# Mutating a minibinder against a bacterial histidine phosphatase family protein

Target, a bacterial histidine phosphatase family protein: MKNIYFLRHAKSSWDDFALKDFDRPLSTRGIQDADLMGNYFRSKKIKLDLVFSSPSKRTSETLEHFFQLEMPNIEFEASLYHASLDEILSVIFGIPEDSKNVMVVGHNPSMHQITEYLSNKFINKYPTCCLAALTVDQDWSELSNGSADLVFIKKPSELR

Starting minibinder: LAELYAEVMRSVVRQVQRADPDRADDVLSRFYRAEDDFFDRNPGFSPNNADQLADLFAAFVELFRELGGVYEPVYEYLVEKREEALRHR

Backbone model:
């Protein structure tokens, strides 16, 4: 039994127009939501084997506030910075098969798209800091449309 | 012209946030990525160069033309601001 989690970065700050997109940090609300969603995830008592993340400032800051003092093994992947669906699938296909609990952290629209693609479920909205959990009953390299079961999708607004 | 650049950047952010708060993060990320890509292609960019500023705004015009819908006012705004930049040649 394998689990994959898809986390969209928390809300960005747009106050400083001179920053590059890659360097754009979280807003105050984004920090609060990342803390909140991290507490929710810890309540599940899941030990992550591996996290793949976009290396951008806002995804890195989301991870810092989400995990706090309990940082998992994180691999930053340049291809996850505004990845296409195919680029996310390529990361998934490369997950070591002995990794059972894996998280991918990135950007929309592809976080929304990969969750719908793997679960074959319609998801109306995938807001910032949204967390989806799917179960996988096959090798990572064999995932395709509808090959995973959506267990939950949790949004920060549901916990505030 | 640097003032026009700053005005446009702030106004686009505000208009996008107002048009659809739920999508604002995605759209603004695309907006800033369009700017980042432009700067990579144009490393000598100066907001005080009217032709260069107009070319930057043209890239923004294309983005918001593609988005359409609730972003039509942003598209129209950027078209006008590109024309304004060109008037400073």

Every structure and outcome here reflects how a prediction model sees the interface, and none is a laboratory measurement.

## Candidate 1

What does D25E+S29E+E35Q do to the starting design?

Prediction: The modelled interface improves, and this becomes the current lead. All three mutations lie in binder helix 2. Glu29 trades serine's hydrogen bonds for a salt bridge with target Arg58, a hydrogen bond to His9 and packing against Trp14 and His82. Glu25 still hydrogen-bonds to target Ser12, though no longer to Trp14, and position 35 still only grazes target Phe17. The new charge pair plausibly helps, but its effect is not isolated.

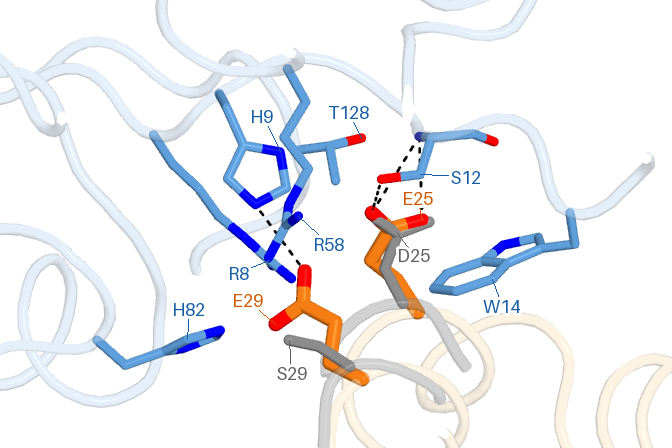
D25E+S29E, with old side chains gray, new ones orange and target residues, including His9, Ser12 and Arg58, blue. Dashes in these pictures mark polar contacts in a single prediction; a bond that most other predictions lack is treated as absent in the text.

## Candidate 2

How does Y5F+E25L+L28D fare?

Prediction: A large predicted loss, with no reliable placement of the binder. Leu25 cannot make glutamate's hydrogen bonds to target Ser12, and Asp28 puts a charge where leucine lay against target Trp14. Either may matter more than the hydroxyl removed from binder Tyr5.

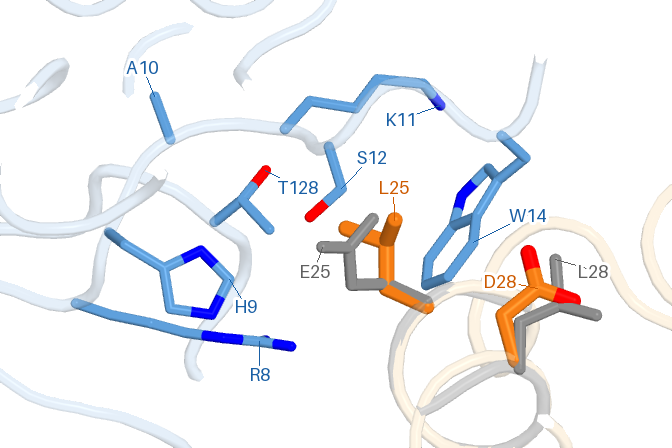
E25L+L28D laid onto the lead's pose, near target Ser12, Trp14 and Thr128.

## Candidate 3

What follows from A6V+Q17E+L28F?

Prediction: Predicted affinity is lower. In binder helix 1, Val6 makes less contact with target Phe17, and position 17 loses its light touch on target Trp14. Phe28 still meets Trp14, but neighboring contacts shift: binder Glu29 leaves target His82 and pairs with Arg8. The bulkier ring may be nudging helix 2.

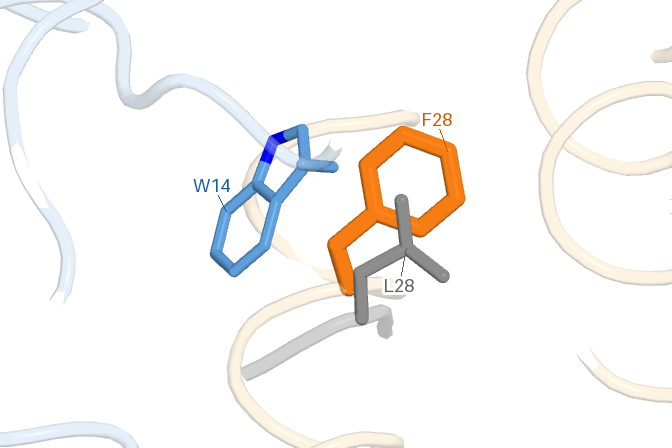
L28F beside target Trp14.

## Candidate 4

How does the calculation treat Q17R+E29Q+R33H?

Prediction: It is strongly disfavored, and the binding pose becomes uncertain. Gln29 lacks the charge that paired with target Arg58, while His33 is shorter than the arginine that reached target Asp21 and His82. Their effects cannot be separated from that of binder Arg17.

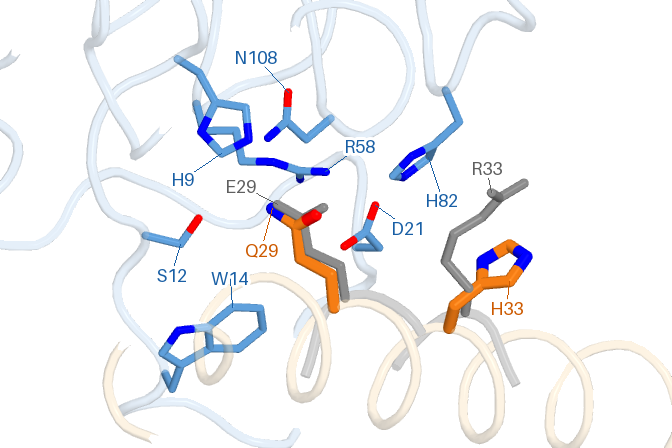
E29Q+R33H with target Asp21, Arg58 and His82.

## Candidate 5

What does L28E do alone?

Prediction: The modelled interface deteriorates. The binder adopts a different pose, in which Glu28 forms a salt bridge with target Arg8 instead of resting on Trp14. That pairing apparently cannot replace nonpolar contact with the indole ring.

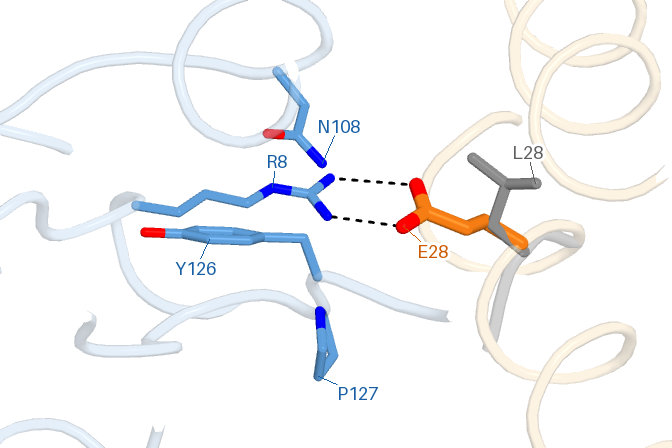
L28E with the old binder laid onto the new pose, near target Arg8, Asn108 and Tyr126.

## Candidate 6

Where does Y5E+D22Q leave the design?

Prediction: Predicted affinity is about unchanged, so the current lead stays. Gln22 turns the salt bridge with target Lys125 into a hydrogen bond. Target Phe17 loses binder positions 5, 6 and 9 but gains Arg10 and Val13, suggesting that helix 1 can cover it in more than one way.

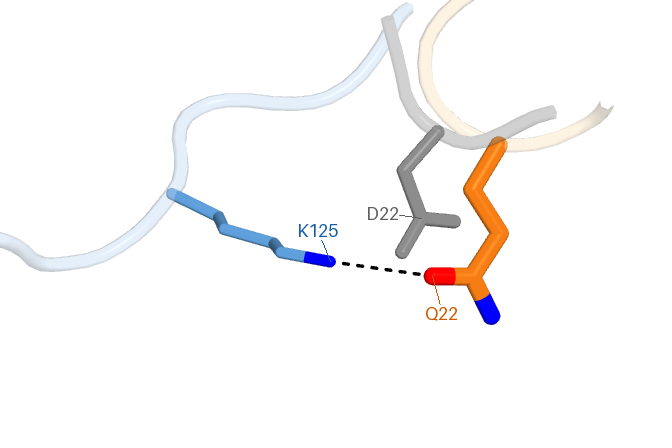
D22Q beside target Lys125.

## Candidate 7

What is the effect of M9A+D26S?

Prediction: The pair is computed to be unfavorable. Ala9 still contacts target Phe17 but offers less nonpolar surface, and Ser26 reduces a salt bridge with target Arg8 to a hydrogen bond. Either could account for the loss.

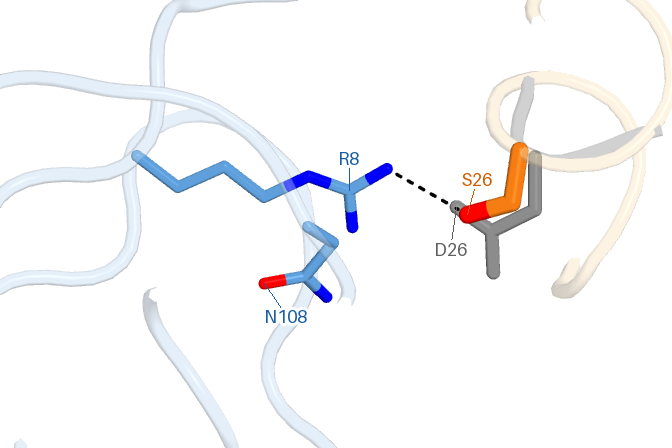
D26S near target Arg8 and Asn108.

## Candidate 8

How does M9L+E25T+E29Q compare with the current lead?

Prediction: Predicted affinity is far lower, and no convincing pose emerges. Leu9 stays nonpolar, but Thr25 may be too short to bond with target Ser12, and Gln29 again removes the charge facing target Arg58. Suspicion falls on the two lost glutamates.

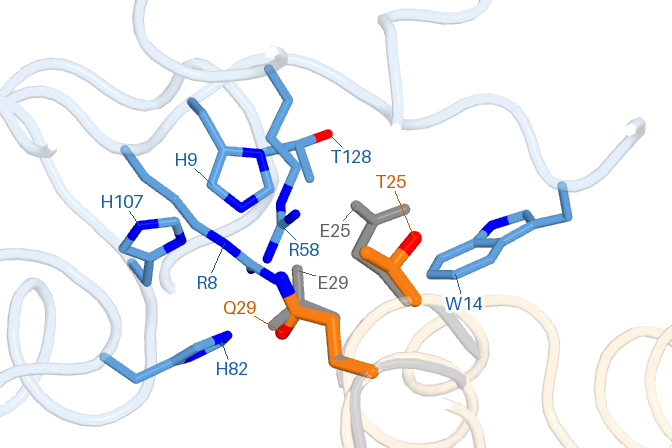
E25T+E29Q laid onto the lead's pose, near target His9, Trp14 and Arg58.

## Candidate 9

What happens with D22N?

Prediction: A predicted loss. Asn22 is similar in size to aspartate but neutral, and the salt bridge with target Lys125 fades to a glancing contact. The longer Gln22 of candidate 6 keeps a hydrogen bond, so holding a polar link may matter more than charge itself.

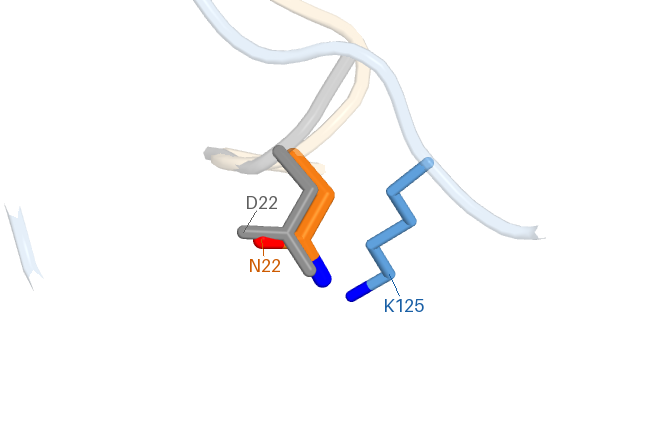
D22N beside target Lys125.

## Candidate 10

How is L28I received?

Prediction: The modelled interface deteriorates sharply. Ile28 still sits against target Trp14. Binder Glu25 gains a salt bridge with target Lys11 but loses packing on Ser12, and binder Glu29 leaves target His82. Branching close to the backbone may fit this helix poorly, though the contacts hardly explain so large a drop.

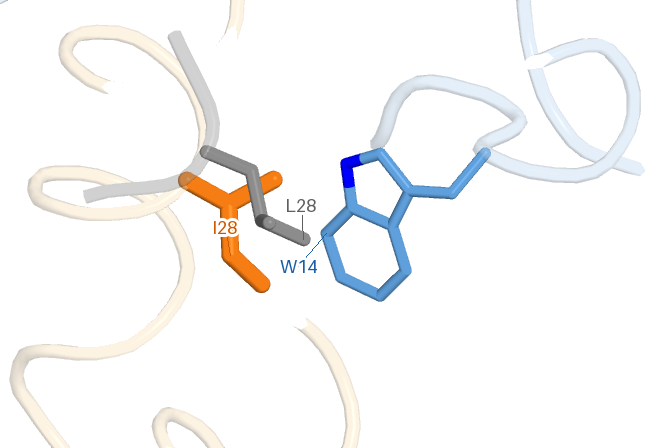
L28I beside target Trp14.

## Candidate 11

What comes of R10N?

Prediction: It is disfavored by the calculation. Both side chains only brush target Phe17 from helix 1, so local contacts give no clear reason. Binder Glu29 loses its packing against target His82, hinting at an indirect effect.

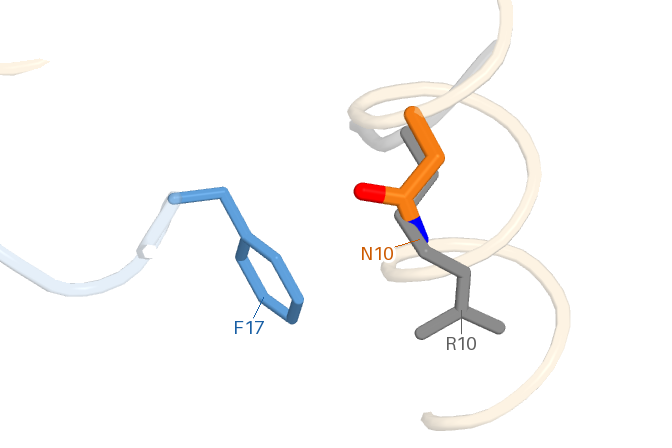
R10N near target Phe17.

## Candidate 12

What does the charge reversal E25K bring?

Prediction: A large predicted loss, with no dependable pose. Binder Glu25 accepts hydrogen bonds from target Ser12, including its backbone. Lysine cannot do that, and its positive charge probably sits badly near target Arg8 and Lys11.

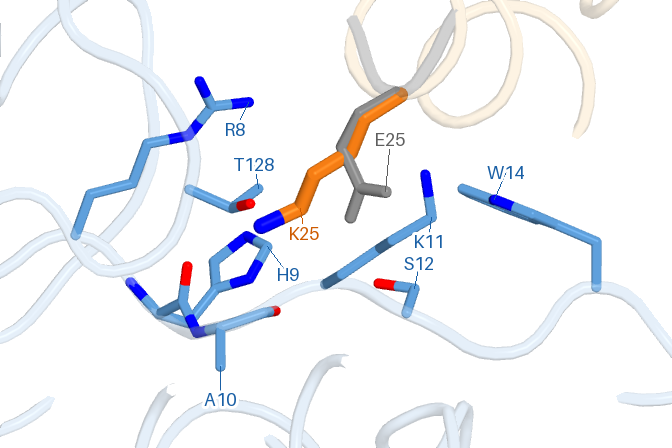
E25K laid onto the lead's pose, near target Arg8, Lys11 and Ser12.

## Candidate 13

How does D22S+L28A+R33K turn out?

Prediction: It is computed to be highly unfavorable. Ser22 touches target Lys125 without a salt bridge, Ala28 offers target Trp14 less surface, and Lys33 keeps target His82 but loses Asp21. These costs may add up.

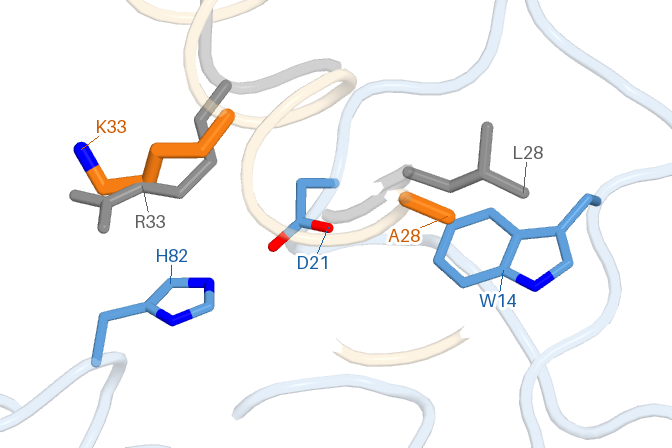
L28A+R33K with target Trp14, Asp21 and His82.

## Candidate 14

What about M9F+Y32A+R33T?

Prediction: The calculation finds little difference, and the current lead is retained. Phe9 preserves contact with target Phe17. Ala32 keeps target Trp14 and exchanges Phe17 and Arg24 for Asp21, while Thr33 loses Asp21 and scarcely reaches target His82. Gains and losses may be cancelling.

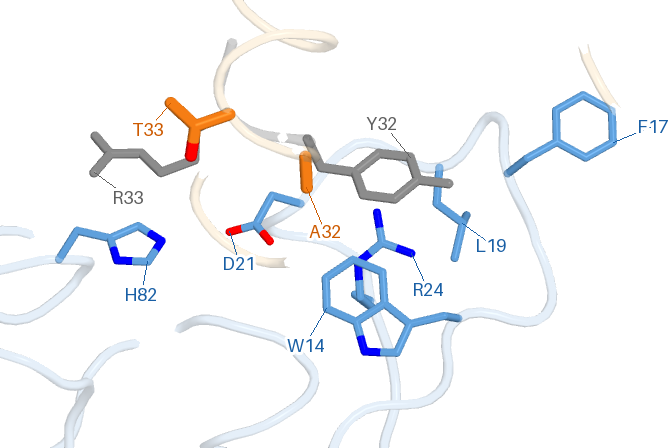
Y32A+R33T with target Trp14, Asp21, Arg24 and His82.

## Candidate 15

What does Y32A do by itself?

Prediction: Predicted affinity is higher, making this the current lead. Ala32 lies against target Trp14 and Asp21, while target Phe17 loses packing from binder positions 5, 6 and 32. The small side chain may let helix 2 seat more comfortably. By comparison, M9F+R33T together appear to erase this benefit in candidate 14.

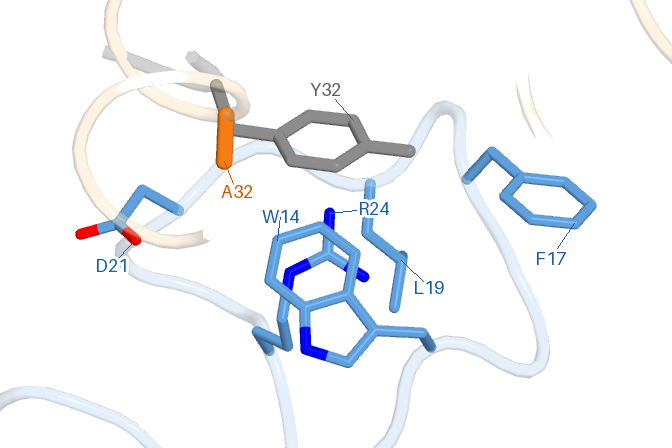
Y32A with target Trp14, Phe17, Asp21 and Arg24.

## Candidate 16

What results from lengthening two acids with D22E+D36E?

Prediction: The modelled interface deteriorates. Glu22 retains the salt bridge with target Lys125, and Glu36 retains contact with target Lys20 and the Asp21 backbone. Some packing is even gained elsewhere, so the contacts do not explain the result.

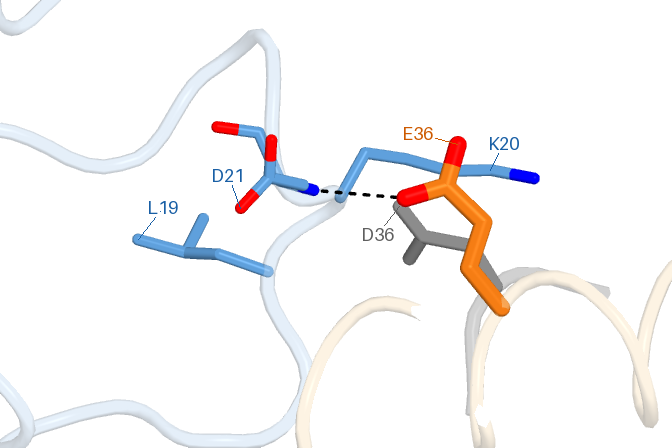
D36E with target Leu19, Lys20 and Asp21.

## Candidate 17

How does F31M+D40E perform?

Prediction: A predicted gain, and it takes over as the current lead. Met31 reaches target Phe17 from helix 2, where phenylalanine had no consistent contact, while Glu40 gives up a salt bridge with target Lys20. Binder Gln35 now also packs against Phe17, and binder Glu25 and Glu29 add contacts with target Trp14. Better coverage of both rings is a likely reason, though neither mutation is tested alone.

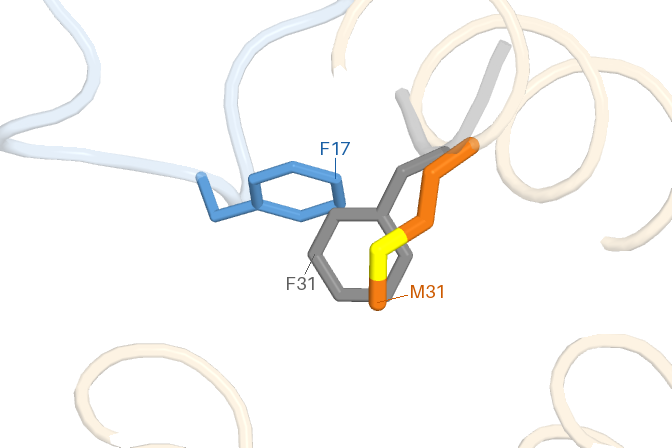
F31M beside target Phe17.

## What does this target want from a binder?

The best design is candidate 17, which carries D25E+S29E+F31M+Y32A+E35Q+D40E and is strongly favored over the start by the calculation.

Final sequence: LAELYAEVMRSVVRQVQRADPDRAEDVLERMARAQDDFFERNPGFSPNNADQLADLFAAFVELFRELGGVYEPVYEYLVEKREEALRHR

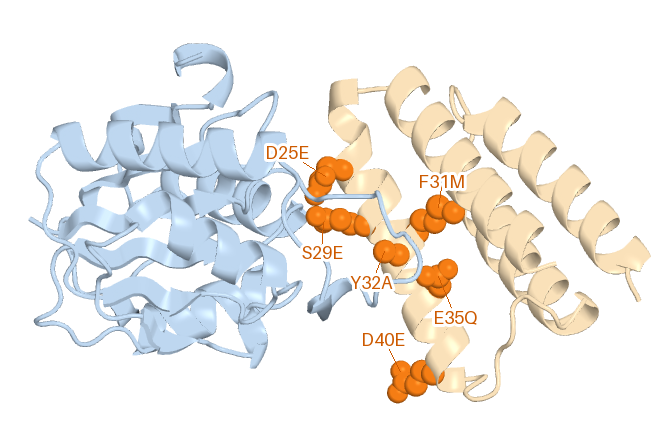
The final complex, with the target pale blue, the binder pale orange and side chains that differ from the start as orange spheres.

The predictions favor an acidic face on binder helix 2: Asp22 for target Lys125, Glu25 for Ser12, Asp26 for Arg8, and Glu29 for Arg58 and His9. Further along, they favor keeping binder Arg33 against target Asp21 and His82, and binder Asp36 against target Lys20 and the Asp21 backbone.

Around the target's aromatic rings, they favor mostly nonpolar side chains of a particular shape. Binder Leu28 and a small Ala32 meet Trp14, binder Met9, Met31 and Gln35 cover Phe17, and binder Val13 touches both.

They disfavor lysine at binder position 25, glutamate or isoleucine at 28, and asparagine at 10 or 22. Neutralizing Asp26 or Glu29 also looks risky, although each is tried only alongside other mutations.